A nanobody against a DtxR family iron-dependent repressor

The nanobody covered a mostly helical surface on a DtxR family iron (metal) dependent repressor from Eubacteriales. Two stretches of the target chain made up this surface, where leucine, methionine and aromatic side chains lay among acidic and basic ones.

Target sequence: MDNNTITPSLENYLKTIYLLHKADSSVRLIDIAERMSVSKPSANRAVAELSEKGFVEHEKFGPIRLTDQGIATAQKLLAKFDTIKRFLMNVLKLSEALAVSEACVLEHTIQDVTLNQMAALI

Starting nanobody sequence: EVQLVESGGGLVQPGGSLRLSCAASGRTVNAYSMGWFRQAPGKGRELVASISWDGGSTYYPDSVEGRFTISRDNAKRMVYLQMNSLRAEDTAVYYCAALLSFGGGPGYRYWGQGTQVTVSS

Predicted structure:
């Protein structure tokens, strides 16, 4: 019943693919690997899993494209990440490095009510 | 590959203003959140402003809030730092940096060479 659940690592890949797509119409495995600081085989395995779960489409040797589900999910994840990061930096006065690290963890588990309260305090 | 080049530094009197520019290149550069850091002699680098990839979110530490404004123009691939009401403690080398925030570890991966800002009467 968890077909819509992906790992934190896969969520980060999905956000990355979305950002790269907004910056350029053609997303390549090398772009993902470089941005994620991982090997191309690791990026390829993540893309394949995202494709199997319906978030992206990747034809062999072709560009990676987001599905409507992929876009919607990435947008939600980016909004959650940004809200948490801004709360940790602006309200709790944490360093950016720590805020990014904590936001990456919290965004996968935080409930909407908590997130909304964080957003109200920014 | 992302490359960043700063300009606009110089000597300015206390209370004055200066606008720093960062020319960014690379096919994916518009996908990066961007920041301005400064480093005074004998001190570590300090974040003074950051801006999200689309310009929708900004951050400033208390030491510069209300005086510094970061902006970006993705069509021109430029990031700016407007610095107003400058003080002697703002004297530093200022760096533009691109944030690598997902999966590969936190922090800024790409850095410019820096531009000197000196606030002195």
């Amino acid at each position: 019943m968890d077909n819509n659940t992906i790992t934190p690592s896969l969520e980060n890949y999905l956000k990355t693919i979305y950002l790269l797509h907004k910056a350029d119409s053609s997303v390549r495995l090398i772009d993902i690997a470089e941005r994620m600081s991982v090997s191309k085989p690791s990026a390829n395995r993540a893309v394949a899993e995202l494709s199997e779960k319906g978030f992206v489409e990747h034809e062999k040797f072709g560009p990676i494209r987001l599905t409507d589900q992929g876009i919607a999910t990435a947008q939600k994840l980016l909004a959650k990440f940004d809200t948490i990061k801004r709360f940790l930096m602006n309200v709790l006065k944490l360093s950016e490095a720590l805020a990014v690290s904590e936001a990456c963890v919290l965004e996968h588990t935080i409930q909407d009510v908590t997130l909304n309260q964080m957003a109200a305090l920014i | 590959e992302v490359q960043l080049v700063e300009s606009g530094g110089g000597l300015v009197q206390p209370g004055g203003s200066l606008r720093l520019s960062c020319a960014a290149s690379g096919r994916t550069v518009n996908a990066y959140s961007m920041g301005w850091f400064r480093q005074a002699p004998g001190k570590g680098r300090e974040l003074v402003a950051s801006i999200s990839w689309d310009g929708g979110s900004t951050y400033y530490p208390d030491s510069v809030e209300g005086r510094f404004t970061i902006s970006r123009d993705n069509a021109k691939r430029m990031v700016y730092l407007q610095m107003n009401s400058l003080r002697a403690e703002d004297t530093a080398v200022y760096y533009c940096a691109a944030l690598l925030s997902f999966g590969g570890g936190p922090g800024y991966r790409y850095w410019g060479q820096g531009t000197q800002v000196t606030v002195s009467s």

All structures and binding outcomes here were model predictions, and experiments might show something different. A script chose the swaps at each step and applied them to the parent sequence, the best design up to that point, which changed only when a variant improved on it. Residues were numbered sequentially along each chain, without an antibody numbering scheme.

1. The first step paired A31P in CDR1 with W53F in CDR2. Binder Ala31 had rested on target Leu19 and Leu20 and made a backbone hydrogen bond to target Arg35, while Trp53 had covered target Tyr18, Leu19 and Lys22. When the pair was tried, predicted binding dropped. The variant could not be placed reliably on the target. Proline may have distorted the backbone, or the smaller ring may have covered too little, but the two effects could not be separated.

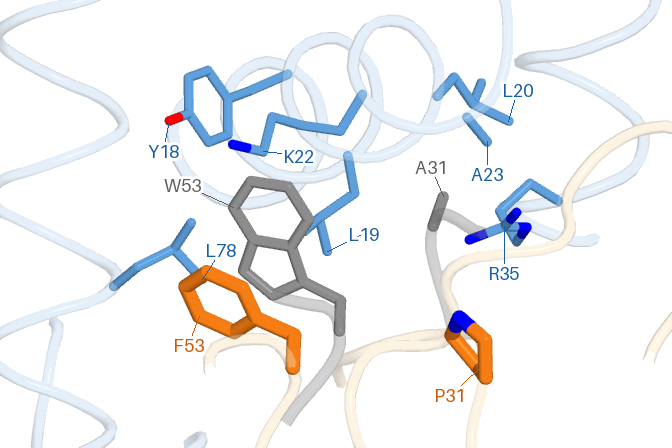
W53F and A31P near target Tyr18, Leu19, Leu20, Lys22 and Arg35, with old side chains in gray, new ones in orange and target residues in blue. Throughout, dashed lines are the polar contacts of just the one model drawn; the text counts only contacts that most of the models share.

2. S57G in CDR2 and Y110N in CDR3 replaced side chains that had hydrogen-bonded to target Asp82 and Glu34, respectively. The swaps appeared inconsequential for modelled binding and were not kept. Binder Gly57 only grazed target Arg86, Asn110 found no lasting partner, and CDR3 contacts with target Arg35 and Met36 lapsed. The two side-chain hydrogen bonds were probably worth little, as is common where water competes.

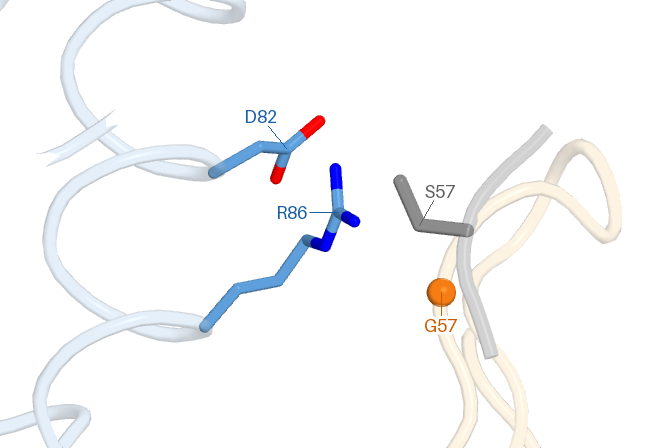
S57G beside target Asp82 and Arg86.

3. A31M lengthened the small CDR1 side chain that had sat against target Leu19 and Leu20. Upon this swap, the complex was predicted to form less readily. No dependable pose emerged, but a likely explanation was that a space suited to a methyl group could not take methionine.

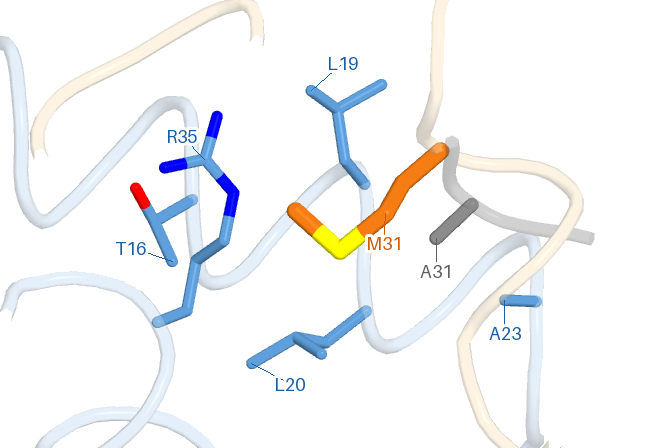
A31M among target Thr16, Leu19, Leu20, Ala23 and Arg35.

4. R27N replaced a CDR1 arginine that had formed salt bridges with target Asp24 and Asp31. It had also hydrogen-bonded to the backbone of target Ser26 and lain against target Arg28, despite their like charges. With this swap made, binding was expected to be poorer. The binder's position became uncertain. A short, neutral asparagine presumably could not stand in for a positive charge reaching both aspartates.

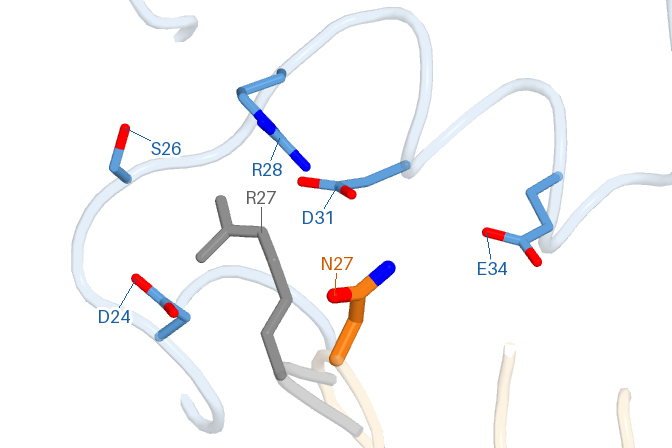
R27N, laid onto the parent's pose, near target Asp24, Ser26, Arg28 and Asp31.

5. L99I and F102M both fell in CDR3. Binder Leu99 had brushed target Lys85 and Glu96, and Phe102 had nestled among target Lys15, Leu19, Leu78 and Phe81. When these were tried, computed binding held steady, and the parent sequence stayed. Ile99 settled against target Glu96, while Met102 retained only target Lys15, and the loop lost contacts with target Arg35 and Met36. A gain at one position may have offset a loss at the other, though neither swap was tested alone.

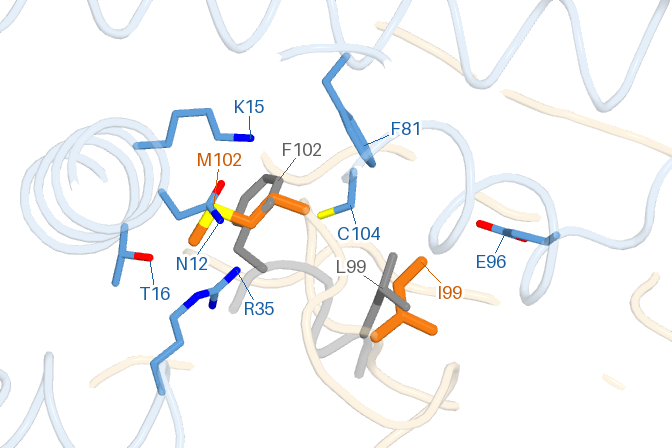
F102M and L99I with target Lys15, Arg35, Phe81 and Glu96.

6. A31W put an indole ring in place of the CDR1 methyl group that had touched target Leu19 and Leu20. The swap appeared detrimental to predicted binding, and no trustworthy arrangement of the complex was found. Together with the methionine and proline variants, this suggested a snug site with little room for anything beyond alanine.

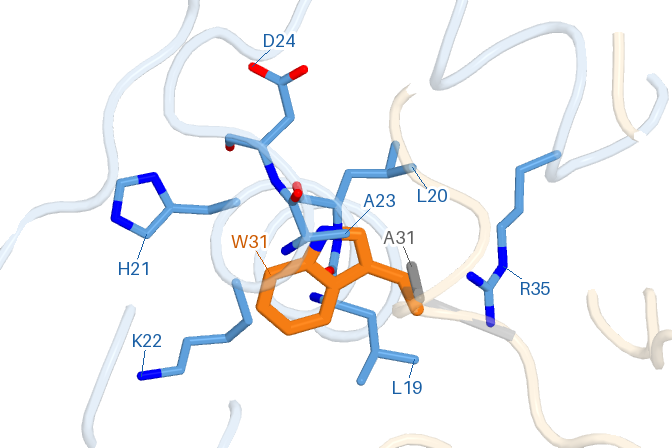
A31W, laid onto the parent's pose, near target Leu19, Leu20, Ala23 and Arg35.

7. P106G replaced a CDR3 proline that had made only glancing contact with target Ala97. Upon the swap, the modelled complex formed more readily, and P106G entered the parent sequence. Gly106 had no steady contact of its own, but binder Ser101 gained a hydrogen bond to target Arg35, while binder Gly104 lost its backbone bond to target Met36. The benefit was probably indirect, with a more flexible backbone letting the loop settle differently.

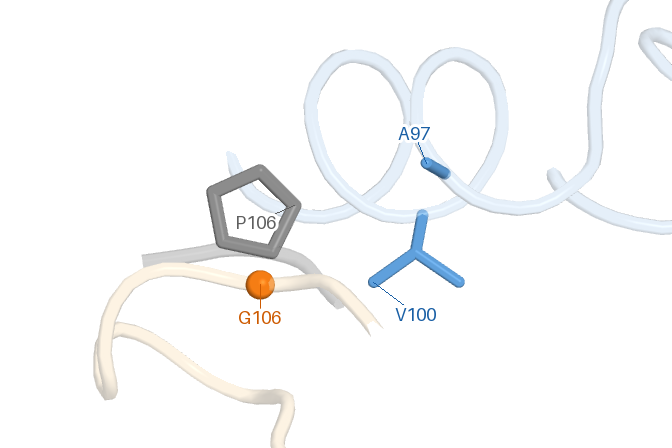
P106G near target Ala97 and Val100.

8. S50N enlarged a CDR2 serine that had just reached target Glu96. With asparagine there, binding was predicted to be poorer. Yet Asn50 hydrogen-bonded to target Lys85 and Glu96, and CDR3 gained bonds to target Met36 and Ser37. These contacts did not explain the result, although stripping water from polar groups can cost more than new hydrogen bonds repay.

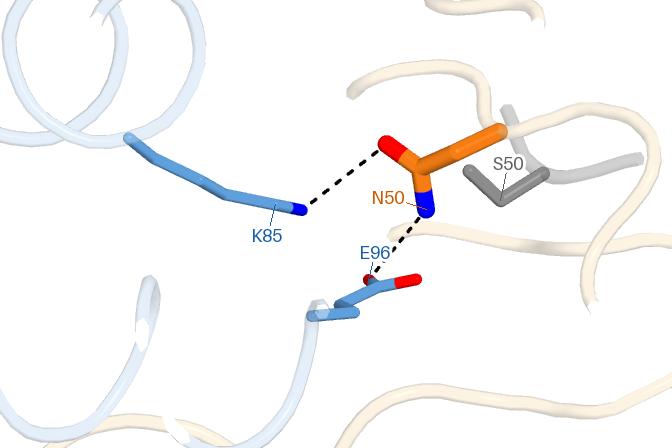
S50N beside target Lys85 and Glu96.

9. S101D placed a negative charge in CDR3, where serine had hydrogen-bonded to target Arg35. When it was tried, predicted binding rose sharply, and the swap was carried forward. Asp101 formed a salt bridge with target Lys85 and lay against target Phe81. Binder Phe102 added a contact with target Thr16 and Gly104 regained its backbone bond, while binder Tyr32 and Tyr110 let go of target Arg35 and Glu34. The new charge pair was the likeliest source of the large gain.

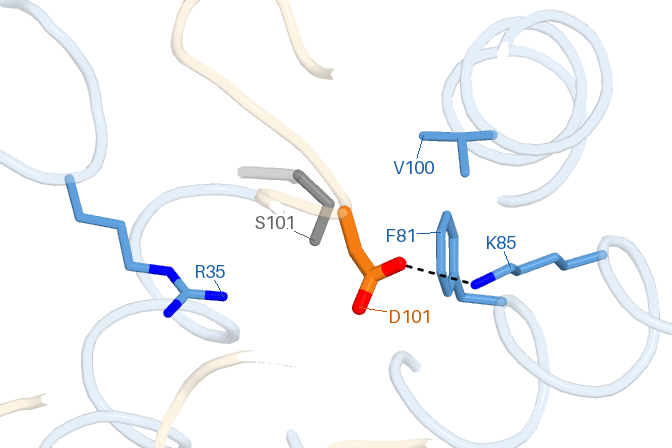
S101D among target Arg35, Phe81, Lys85 and Val100.

10. D101N exchanged that aspartate, with its contacts to target Lys85 and Phe81, for a neutral amide. The swap appeared harmful to computed binding, so aspartate stayed. Asn101 turned to target Arg35 and Val100, and the salt bridge was gone. Hydrogen bonds gained elsewhere, to target Glu96 and Glu34, did not compensate. Because the two side chains were nearly the same shape, the comparison pointed to charge as the useful property.

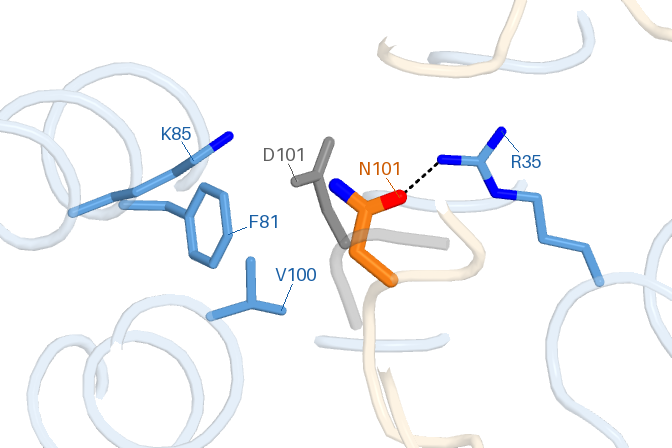
D101N among target Arg35, Phe81, Lys85 and Val100.

11. G104P altered the CDR3 glycine whose backbone had hydrogen-bonded to that of target Met36. Upon this swap, the complex was predicted to form about as readily, and glycine was retained. Pro104 only skimmed that methionine, and binder Ala31 lost touch with target Leu20. The backbone bond seemed dispensable, or else a stiffer loop made up for it.

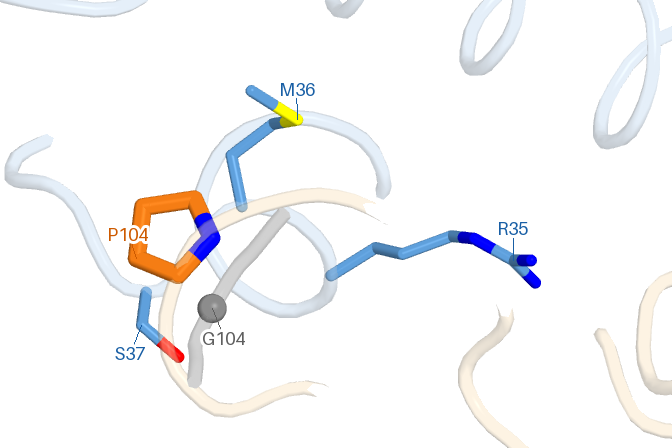
G104P next to target Arg35, Met36 and Ser37.

12. G104S gave a small polar side chain to the same glycine, the backbone partner of target Met36. With serine there, binding was expected to be weaker. Ser104 lost the bond and lightly touched target Met36 and Ser37, while binder Tyr32 returned to target Arg35. Proline had lost the same bond without penalty, so the contacts left the difference unexplained.

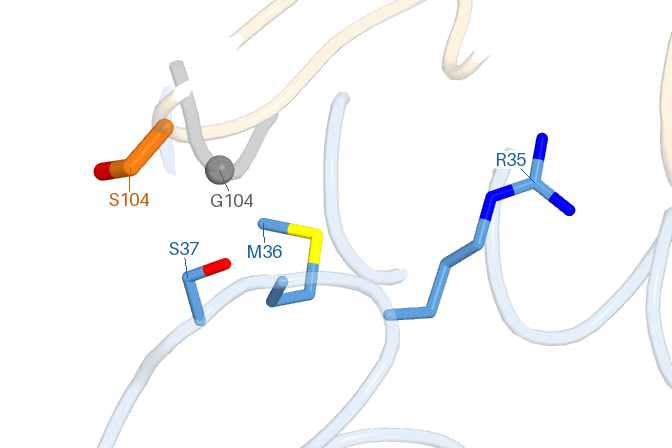
G104S next to target Arg35, Met36 and Ser37.

13. S33T in CDR1 came with L100A in CDR3. Binder Ser33 had made no consistent contact, and Leu100 had leaned on target Arg35. When the two were tried, modelled binding rose, and both joined the parent sequence. Thr33 brushed target Lys85 and Glu96, and Ala100 still met target Arg35. Binder Tyr32 regained contact with that arginine, binder Arg109 bonded to its backbone, and Tyr110 recovered its bond to target Glu34. Trimming the leucine may have let its neighbours approach, but neither swap could be credited alone.

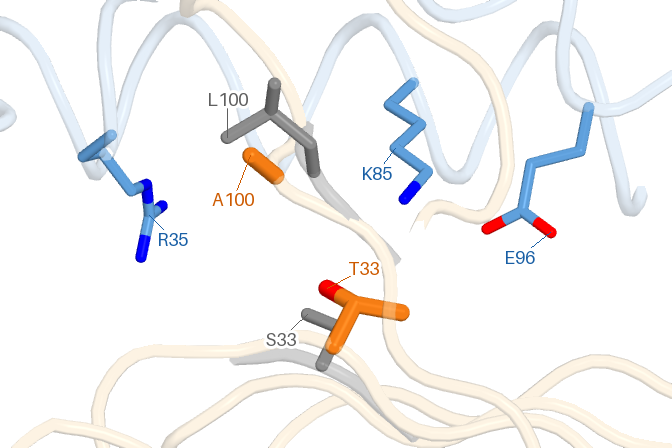
L100A and S33T with target Arg35, Lys85 and Glu96.

14. This step combined S52Y in CDR2 with Y108I in CDR3. Binder Ser52 had lacked a regular partner, whereas Tyr108 had both pressed against and hydrogen-bonded to target Glu96. The pair appeared detrimental to predicted binding. Tyr52 reached target Asp82, but Ile108 held no contact, and binder Arg109 lost its bond to target Ser37. Loss of the tyrosine's hold on the glutamate was a plausible cause, though added bulk in CDR2 could also have contributed.

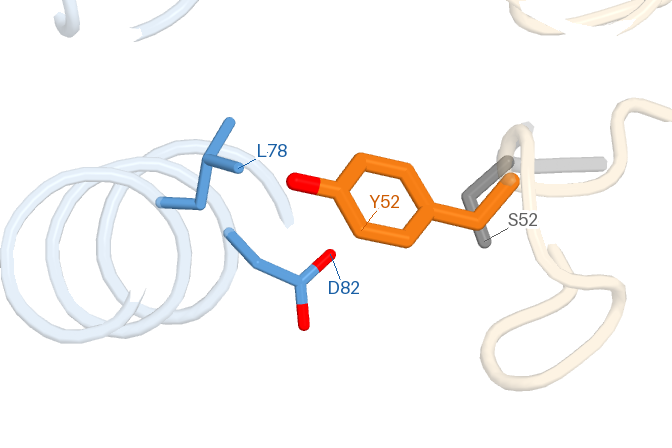
S52Y near target Leu78 and Asp82.

15. D101M and G104S changed two CDR3 residues, the aspartate that had engaged target Lys85 and Phe81 and the glycine bonded to target Met36. Upon these swaps, the computed complex formed less readily. Met101 kept the contact with target Phe81 but had no salt bridge, and binder Asp62 lost its own with target Lys93. Ser104 preserved the backbone bond this time. The missing charge probably mattered, although G104S had also been unfavorable alone.

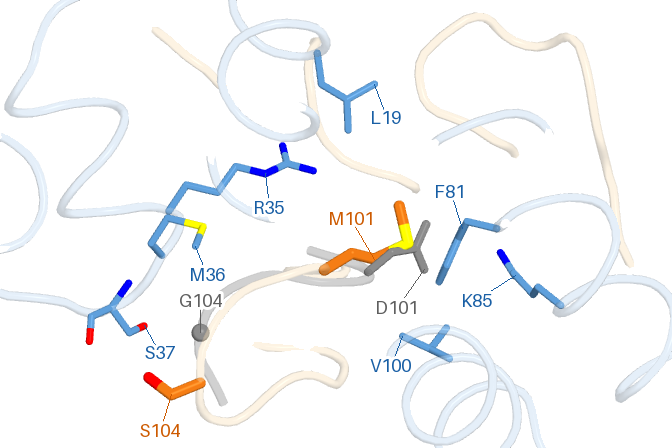
D101M and G104S with target Arg35, Met36, Phe81 and Lys85.

16. F102P and G103Y changed adjacent CDR3 residues. Binder Phe102 had been surrounded by target Asn12, Lys15, Thr16, Leu19, Leu78 and Phe81, while Gly103 had scarcely met target Met36. With both swaps made, binding was predicted to be far poorer. Pro102 shifted to target Val100 and Cys104, and Tyr103 hydrogen-bonded to target Asn12 and Lys15. Binder Leu99, Ala100 and Asp101 all lost packing contacts. The pair had probably reshaped the loop as well as removing its well-seated ring.

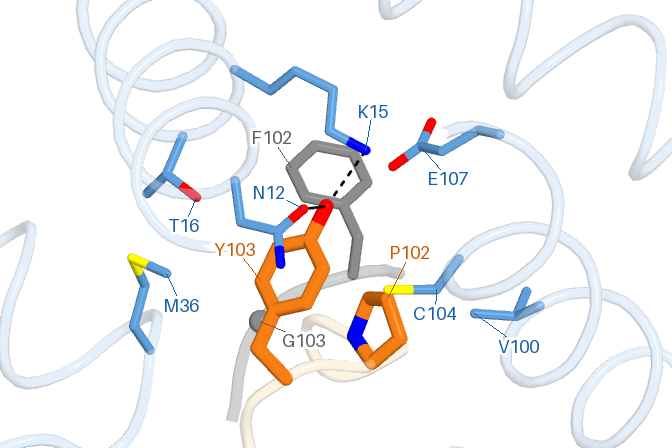
F102P and G103Y with target Asn12, Lys15, Met36, Val100 and Cys104.

The best design overall came from step 13. It carried S33T, L100A, S101D and P106G, had a confidently modelled interface, and was predicted to bind far better than the starting nanobody.

Final nanobody sequence: EVQLVESGGGLVQPGGSLRLSCAASGRTVNAYTMGWFRQAPGKGRELVASISWDGGSTYYPDSVEGRFTISRDNAKRMVYLQMNSLRAEDTAVYYCAALADFGGGGGYRYWGQGTQVTVSS

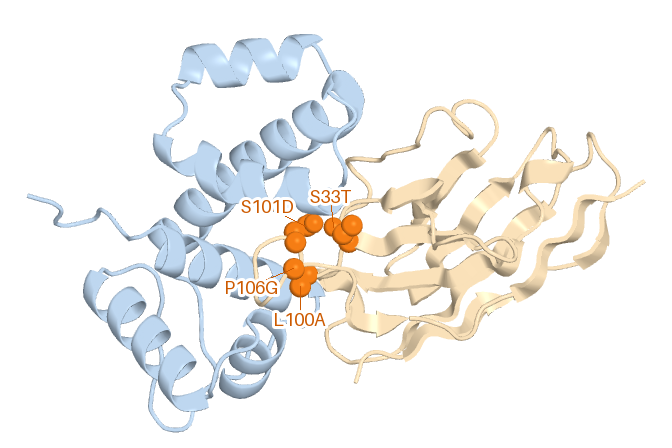
The whole final complex, with the target in pale blue, the binder in pale orange and side chains that differ from the start as orange spheres.

The predictions favored a binder that matched the target's charges around a closely fitted nonpolar patch. The clearest preferences were for aspartate at binder position 101, facing target Lys85, arginine at 27, facing target Asp24 and Asp31, and a small alanine at 31, against target Leu19 and Leu20. Aromatic binder residues supplied much of the remaining interface, with Trp53 on target Tyr18, Leu19 and Lys22, Phe102 among target Leu19, Leu78 and Phe81, and Tyr108 on target Glu96. These were changed only in paired swaps, one of which tolerated methionine at 102, so their individual worth was less certain.

Elsewhere in the binder, the predictions favored glycine at 106, glycine or proline at 104, and threonine at 33 together with alanine at 100. They disfavored bulk at 31, loss of charge at 27 or 101, asparagine at 50, serine at 104 and, most strongly, proline at 102 combined with tyrosine at 103.